# Designing a minibinder for UPF0102 protein GXX51_04460

The target is the bacterial UPF0102 protein GXX51_04460: MTASSKNLGAQGEELAARYLSACGYVILERNYRSPGGEIDIIAQDGAATCFIEVKTRRSLAYGQPGEHITREKRRRIIRSAISYLSKRGAAAATRACRFDVVYVIFDGATPGDEPRIELVRNAFTL

The starting binder: VIEVKRALVLLDPDRDRVVILYEDEDGQMFMVTIENPTEEEIELVRRRDYPELFARVGVPPERVDDVLD

Structure prediction before any mutation:
């Protein structure tokens, strides 16, 4: 049953979206694509529009929640967020935003192969 | 009074816009966009006249600690 390892990311994203909804986020869009990159989940959390990276892992052996996002990956996420927000408004209105990460971990520690989910709010800024 | 820790200014020629993304002292982030910027606004970005650019869009220029580009 490892033929779906290509689909592990899709499973992780679906689980992340459900987890975020349970935390009070309102899912706005998934798999947003722009010329500068992609965003896995876009959601509203209170006043902030959140741009969320989903990281699916089989183990935490080399990575822990709060793992640093590379400068190049940050740049791509930021450029895609700009594209999204610019399409939603023509006015020079100030818009609060935030960059979160959700880890979905399939490490077999949970009965029934249930993954562990960890949300890191404000995982990176400028 | 808002203190701005850091700002990022981008000129996006594909979308004919100037984007200012800034971070306050608490790490809260905000974005302001100038759609279809005038030649003067474009020139402000190119010559890095950020105090004038920020004043135009309501980002308090005297309160900005650092600008990335």
């Amino acid at each position: 049953m490892t033929a779906s390892s290509k689909n592990l990311g899709a499973q992780g994203e679906e689980l992340a979206a459900r987890y975020l909804s349970a935390c009070g986020y309102v899912i706005l869009e998934r798999n947003y694509r722009s010329p500068g990159g992609e965003i896995d989940i876009i959601a509203q959390d209170g006043a902030a529009t959140c741009f969320i990276e989903v990281k699916t892992r089989r183990s935490l052996a080399y990575g822990q929640p709060g793992e640093h996002i590379t400068r190049e990956k940050r740049r791509r996420i930021i450029r895609s967020a700009i594209s999204y927000l610019s399409k939603r408004g023509a006015a020079a209105a100030t818009r609060a935003c935030r960059f979160d990460v959700v880890y979905v971990i399939f490490d077999g520690a949970t009965p029934g192969d249930e993954p562990r989910i960890e949300l890191v709010r404000n995982a990176f800024t400028l | 009074v808002i203190e701005v820790k850091r700002a990022l200014v981008l000129l996006d020629p594909d979308r004919d816009r100037v984007v200012i993304l800034y971070e306050d002292e608490d790490g809260q982030m905000f974005m302001v966009t100038i759609e279809n910027p005038t030649e003067e606004e474009i020139e402000l970005v190119r010559r890095r006249d950020y105090p004038e650019l920020f004043a135009r869009v309501g980002v308090p220029p005297e309160r900005v600690d650092d600008v990335l580009d």

All structures and binding effects described here come from computation, not experiment.

## The binder's strands and the target's tail

What do the binder mutations Leu8→Phe and Glu23→Ala do?

Result: The candidate is predicted to bind more weakly than the starting design, which remains the incumbent. In strand 1, Phe8 trades the target's terminal Leu126 for its helix residues Ile78, Arg79 and Ile82. In strand 2, Ala23 cannot keep glutamate's hydrogen bond to target Thr125. Either mutation could be responsible.

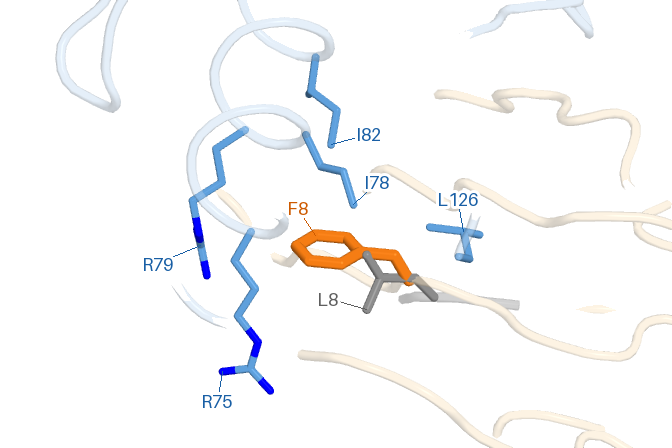
Leu8→Phe near target Ile78, Arg79, Ile82 and Leu126, with the old side chain gray, the new one orange and target residues blue. Here and below, any dashes link polar atoms that lie close in one sampled model; the discussion ignores those that don't recur across predictions.

How do Gln28→Ile and Met29→Pro fare in strand 3?

Result: Predicted affinity decreases sharply, and no reliable complex emerges. Both original residues hydrogen-bond to the backbone of target Cys97, and Met29 also lies against target Phe99, Thr125 and Leu126. Proline lacks a backbone NH, so it plausibly disrupts the pairing of binder and target strands.

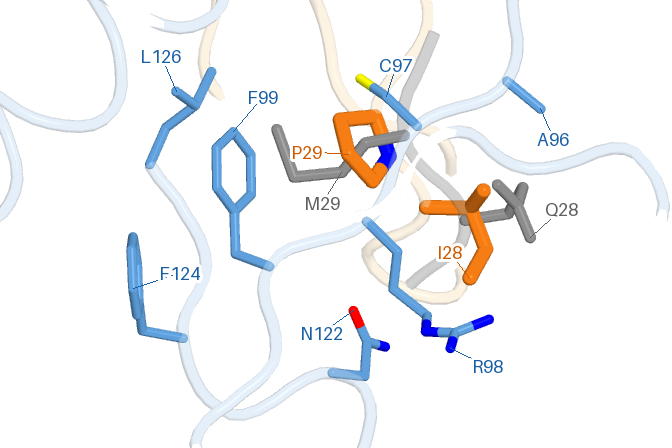
Gln28→Ile and Met29→Pro near target Cys97, Phe99 and Leu126.

What about Ala7→Arg in strand 1?

Result: This is a predicted loss. Both side chains only graze target Leu126, while binder Arg17 loses its packing against target Ser86. The contacts offer no clear explanation.

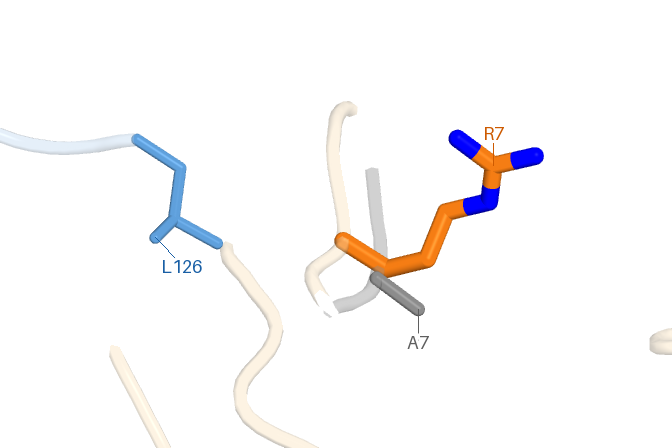
Ala7→Arg beside target Leu126.

What happens with Leu8→Val and Met29→Val?

Result: The pair is predicted to bind more weakly. Val8 still meets target Leu126. Val29 keeps the backbone bond to target Cys97 but no longer reaches Phe99 or Thr125, and binder Gln28 loses its hydrogen bond. Methionine's length may matter, though it is not tested alone.

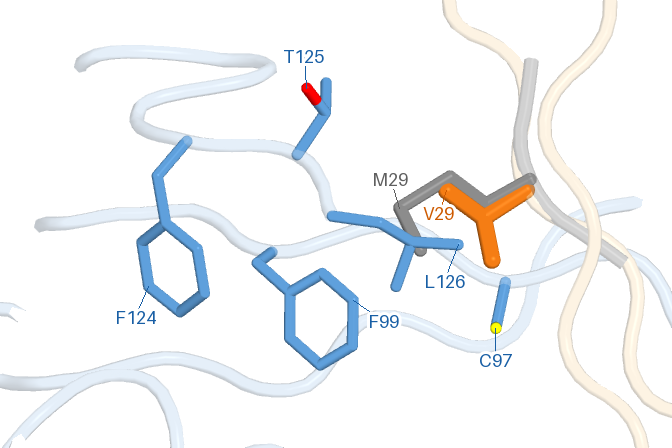
Met29→Val among target Cys97, Phe99, Thr125 and Leu126.

## The paired strand and its neighbors

How does strand 3 respond to Met31→Gln and Thr33→Val?

Result: Predicted affinity increases, and this candidate becomes the incumbent. Gln31 gives up target Ile82 but keeps Leu85 and the backbone bond to Arg95, and adds packing against Arg95 and Cys97. Where Thr33 barely reached the target, Val33 rests on its Gly89 and Ala91 and bonds backbone to backbone with Ala92. Binder Leu10 and Asp12 also engage the target helix. Closer pairing with the target's loop may help, but neither mutation can claim the credit alone.

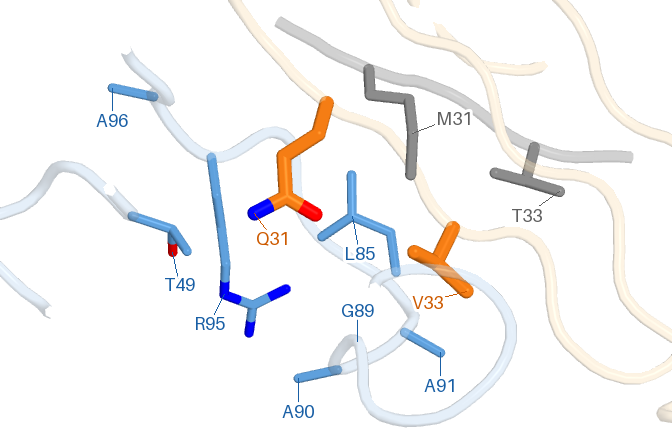
Met31→Gln and Thr33→Val near target Leu85, Gly89, Ala91 and Arg95.

Do Val9→Ile and Asp69→Tyr make a difference?

Result: Predicted affinity is essentially unchanged, so the incumbent stays. Position 9 in strand 1 only brushes target Ile82 either way. At the binder's end, Asp69 has no lasting contact, and Tyr69 merely skims target Arg75 and Arg79.

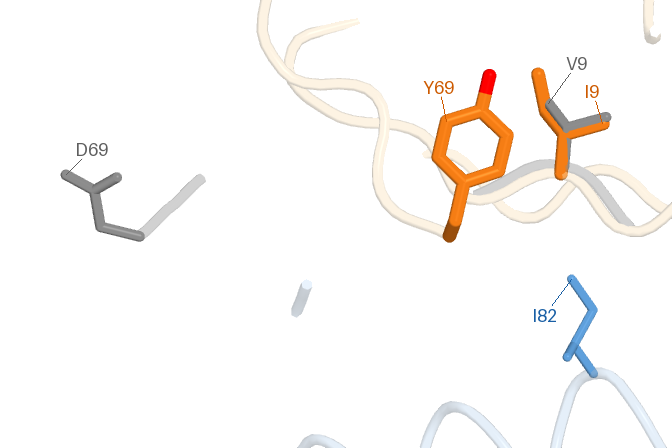
Val9→Ile and Asp69→Tyr, with target Ile82 drawn and the old binder laid onto the new pose.

What follows from Glu23→Phe and Gln31→Thr?

Result: A large predicted loss follows, with no dependable pose. Phenylalanine cannot reproduce the Glu23 side chain's hydrogen bond to target Thr125, and short, branched threonine may not span target Leu85, Arg95 and Cys97 as Gln31 does.

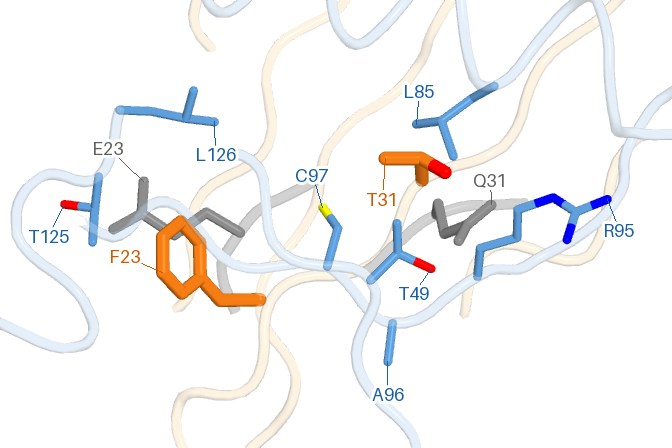
Glu23→Phe and Gln31→Thr near target Leu85, Arg95, Cys97 and Thr125.

And Arg6→Val, Leu8→Asp and Leu21→Phe together?

Result: The candidate is predicted to bind far more weakly and cannot be placed with confidence. In the incumbent, Arg6 grazes target Leu126, both leucines touch target Ile82, and Leu21 in strand 2 also meets Leu85. A charge against this greasy patch or crowding by the ring could explain the drop.

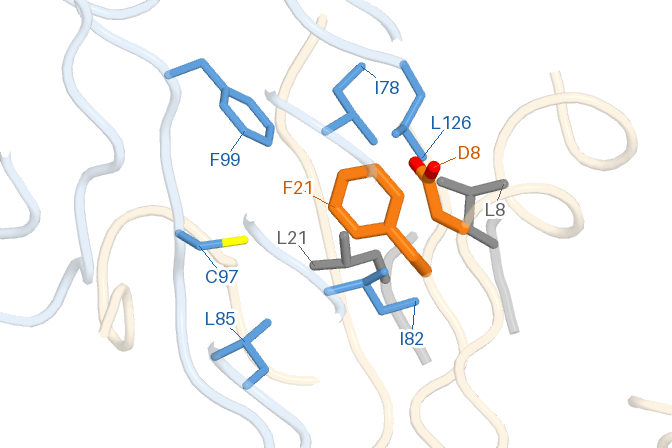
Leu8→Asp and Leu21→Phe near target Ile82, Leu85 and Leu126, with the variant laid onto the earlier pose.

## The face toward the target helix

What does Leu10→Trp do in strand 1?

Result: Predicted affinity holds about level, and the incumbent stays. Trp10 keeps target Ile82 and adds Ser86, but binder Leu21 leaves target Leu85 and binder Val33 leaves target Gly89. These shifts may cancel.

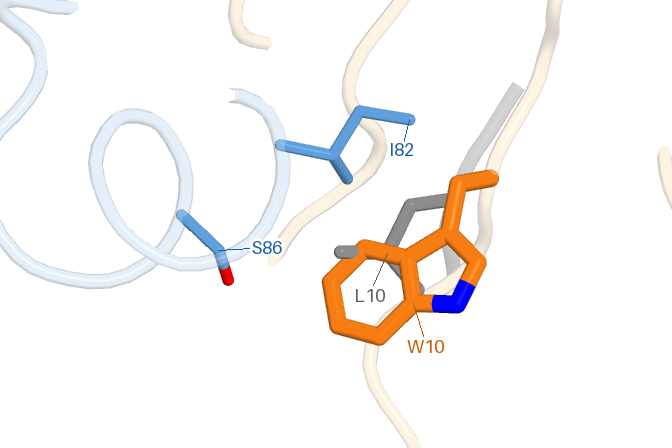
Leu10→Trp beside target Ile82 and Ser86.

How about Leu8→Ala?

Result: There is no clear predicted change, and the mutation is not kept. Ala8 only skims target Ile82, where leucine packed, and binder Val33 loses its backbone bond to target Ala92. Leucine's bulk seems dispensable here.

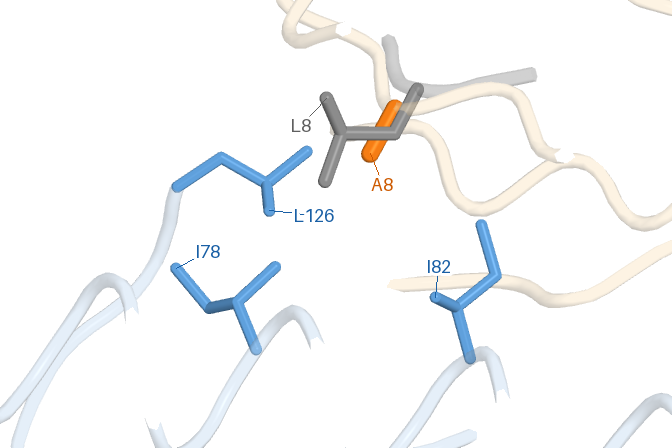
Leu8→Ala near target Ile78, Ile82 and Leu126.

What comes of Asp12→Asn, Gln31→Tyr and Val59→Ile?

Result: This candidate is predicted to bind more tightly and becomes the incumbent. Tyr31 retains glutamine's contacts, adds target Gly89 and hydrogen-bonds to the backbone of target Ala90. In the binder's loops, Asn12 loses aspartate's bond to target Ser86, and position 59 stays off the interface. A close approach between like charges, binder Arg15 and target Lys87, also disappears. Tyrosine is a plausible contributor, but its effect is not isolated.

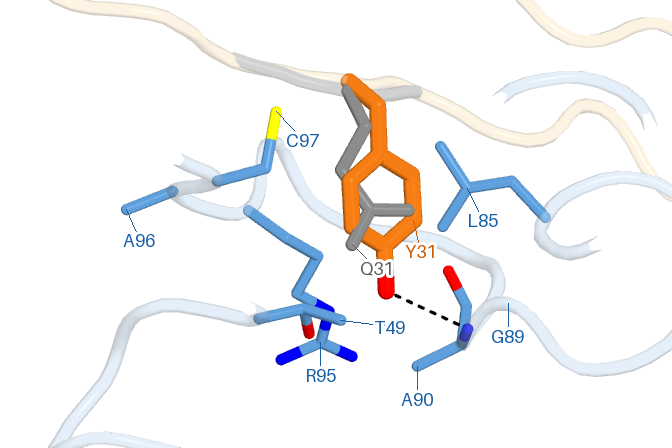
Gln31→Tyr among target Leu85, Gly89, Ala90, Arg95 and Cys97.

What is the effect of Val19→Ala in strand 2?

Result: A predicted gain makes this the new incumbent. Alanine touches the same target residues as valine: Ile82, Leu85 and Ser86. Meanwhile binder Leu10 gains target Ser83, binder Arg17 gains Ser86, and binder Val33 bonds to the backbone of Ala92, though a couple of other contacts lapse. The smaller side chain probably lets the sheet settle closer to the helix.

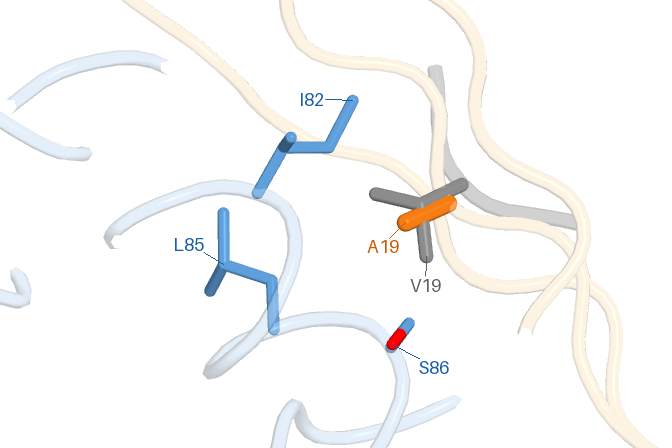
Val19→Ala against target Ile82, Leu85 and Ser86.

## Around the target's helix, loop and tail

How do Arg6→His and Tyr31→Phe compare with the incumbent?

Result: Predicted affinity decreases. His6 loses arginine's hydrogen bond to the backbone of target Leu126. Phe31 packs as tyrosine does but, lacking the hydroxyl, drops the bond to target Ala90. Either missing bond could matter.

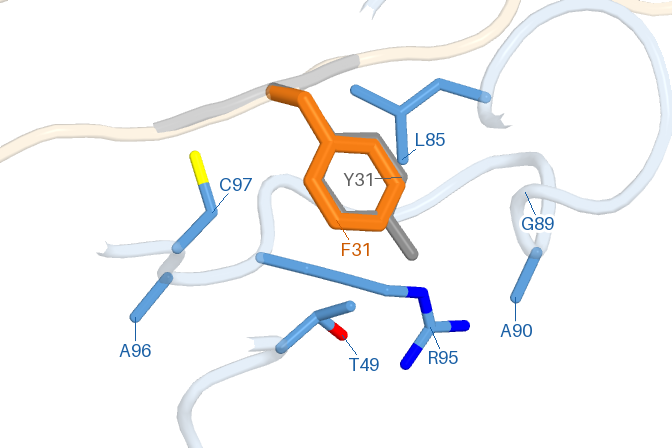
Tyr31→Phe near target Leu85, Gly89, Ala90 and Arg95.

What do Leu10→Glu and Val32→Leu bring?

Result: They bring a predicted loss. Glu10 loses target Ser83 and puts a charge beside nonpolar Ile82. In strand 3, Leu32 only grazes target Thr94, on which valine rested. New bonds form to the target loop, but binder Tyr31 loses its bond to Ala90, so the rearrangement may be a poor trade.

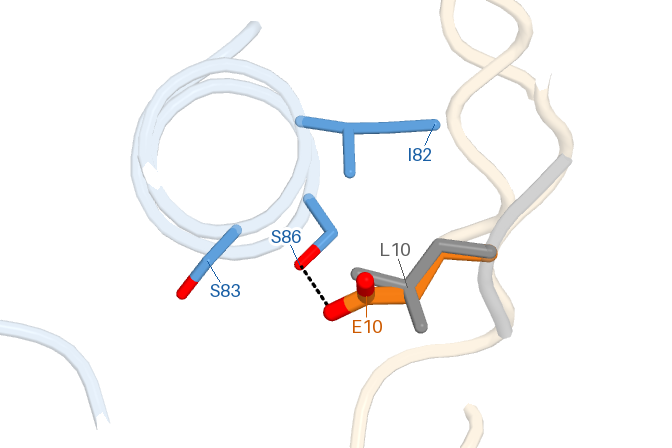
Leu10→Glu near target Ile82, Ser83 and Ser86.

Does Ile2→Glu matter?

Result: Predicted affinity barely moves, so the incumbent stands. Neither side chain at this loop position holds a target contact. A new backbone hydrogen bond from binder Asp69 to target Arg79 brings no evident benefit.

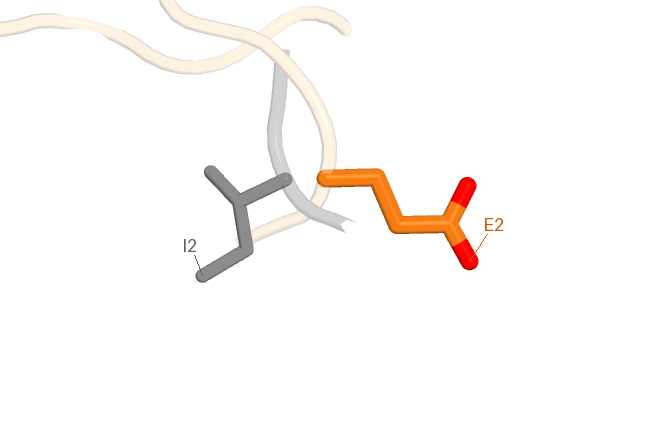
Ile2→Glu, with no target residue close enough to draw.

What happens when Leu8→Ala, Leu10→Tyr and Val33→Ile are combined?

Result: Predicted affinity decreases steeply. Ala8 loosens from target Ile82, while Tyr10 adds Ser86. Ile33 moves onto target Leu85, losing Gly89, Ala91 and the Ala92 backbone bond, and binder Ala19 loses Leu85. The two larger residues may push the sheet out of position, but no single cause is established.

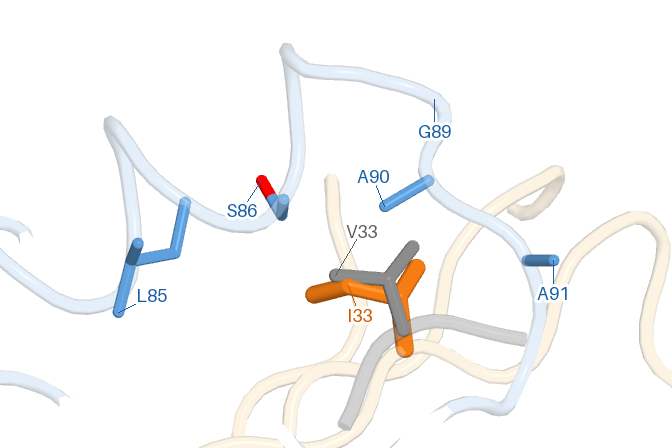
Val33→Ile near target Leu85, Gly89 and Ala91.

How does strand 2 take Leu21→Trp and Glu23→Asp?

Result: The candidate is predicted to bind much more weakly, with no trustworthy pose. Leu21 fits between target Ile82 and Leu126, where tryptophan may be too large. Aspartate keeps the charge but may be too short for glutamate's hydrogen bonds to target Thr125 and the Leu126 backbone.

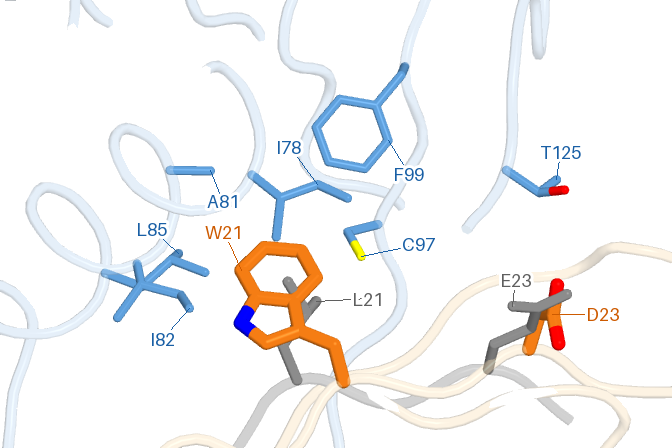
Leu21→Trp and Glu23→Asp near target Ile82, Leu85, Phe99 and Thr125.

What about Ala19→Glu?

Result: The predicted loss is large. Glu19 hydrogen-bonds to target Ser86 but loses alanine's packing on Leu85 and Ser86, while binder Leu8 and Leu10 each lose a helix contact. A long, charged side chain probably wedges this close-fitting surface apart.

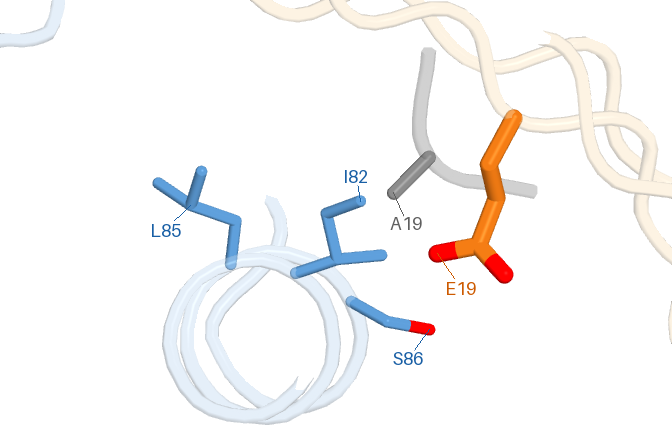
Ala19→Glu against target Ile82, Leu85 and Ser86.

What does Val33→Ile do alone?

Result: Predicted affinity stays about the same, and the incumbent remains. Ile33 keeps target Gly89 and Ala91 and adds Leu85 and Ala90, but loses the Ala92 backbone bond. This mutation alone therefore does not explain the steep drop with Leu8→Ala and Leu10→Tyr.

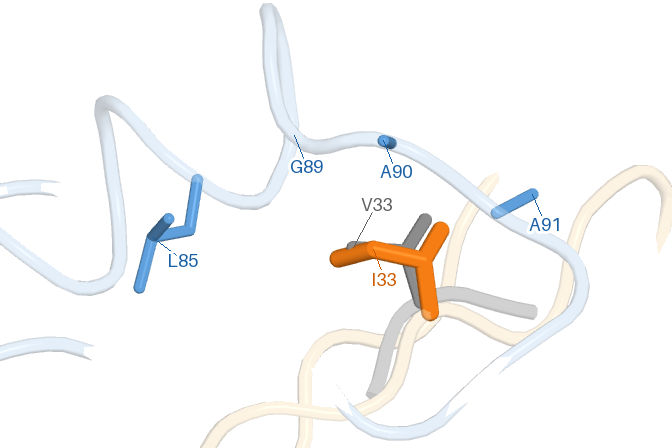
Val33→Ile beside target Leu85, Gly89, Ala90 and Ala91.

## What the target wants

The best design carries Asp12→Asn, Val19→Ala, Met31→Tyr, Thr33→Val and Val59→Ile. It is predicted to bind far more tightly than the start, with a confidently modelled interface.

Its sequence: VIEVKRALVLLNPDRDRVAILYEDEDGQMFYVVIENPTEEEIELVRRRDYPELFARVGIPPERVDDVLD

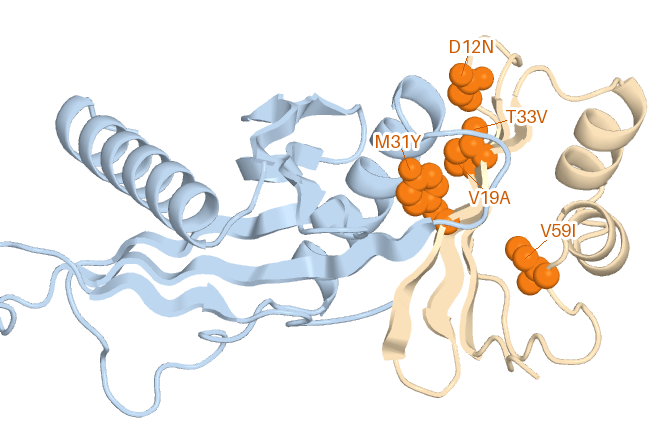
The final complex, with the target pale blue, the binder pale orange and side chains that differ from the start as orange spheres.

The predictions favor a binder strand whose positions 29, 31 and 33 pair with the backbone of target Cys97, Arg95 and Ala92. Long, flexible methionine suits 29, tyrosine at 31 offers both packing and a bond to target Ala90, and valine or isoleucine suits 33.

Against the target helix around Ile82, they favor alanine at binder position 19, the clearest single-mutation gain, with leucine at 21 and nonpolar residues at 8 and 10. At the target's tail, they favor keeping binder Glu23 and Arg6 for their hydrogen bonds to Thr125 and Leu126.

They disfavor glutamate at binder position 19 and arginine at 7. On evidence from combined mutations only, it also seems best to avoid proline in the paired strand, acidic residues at 8 or 10, aromatic rings at 21 and any of the tested replacements for Glu23.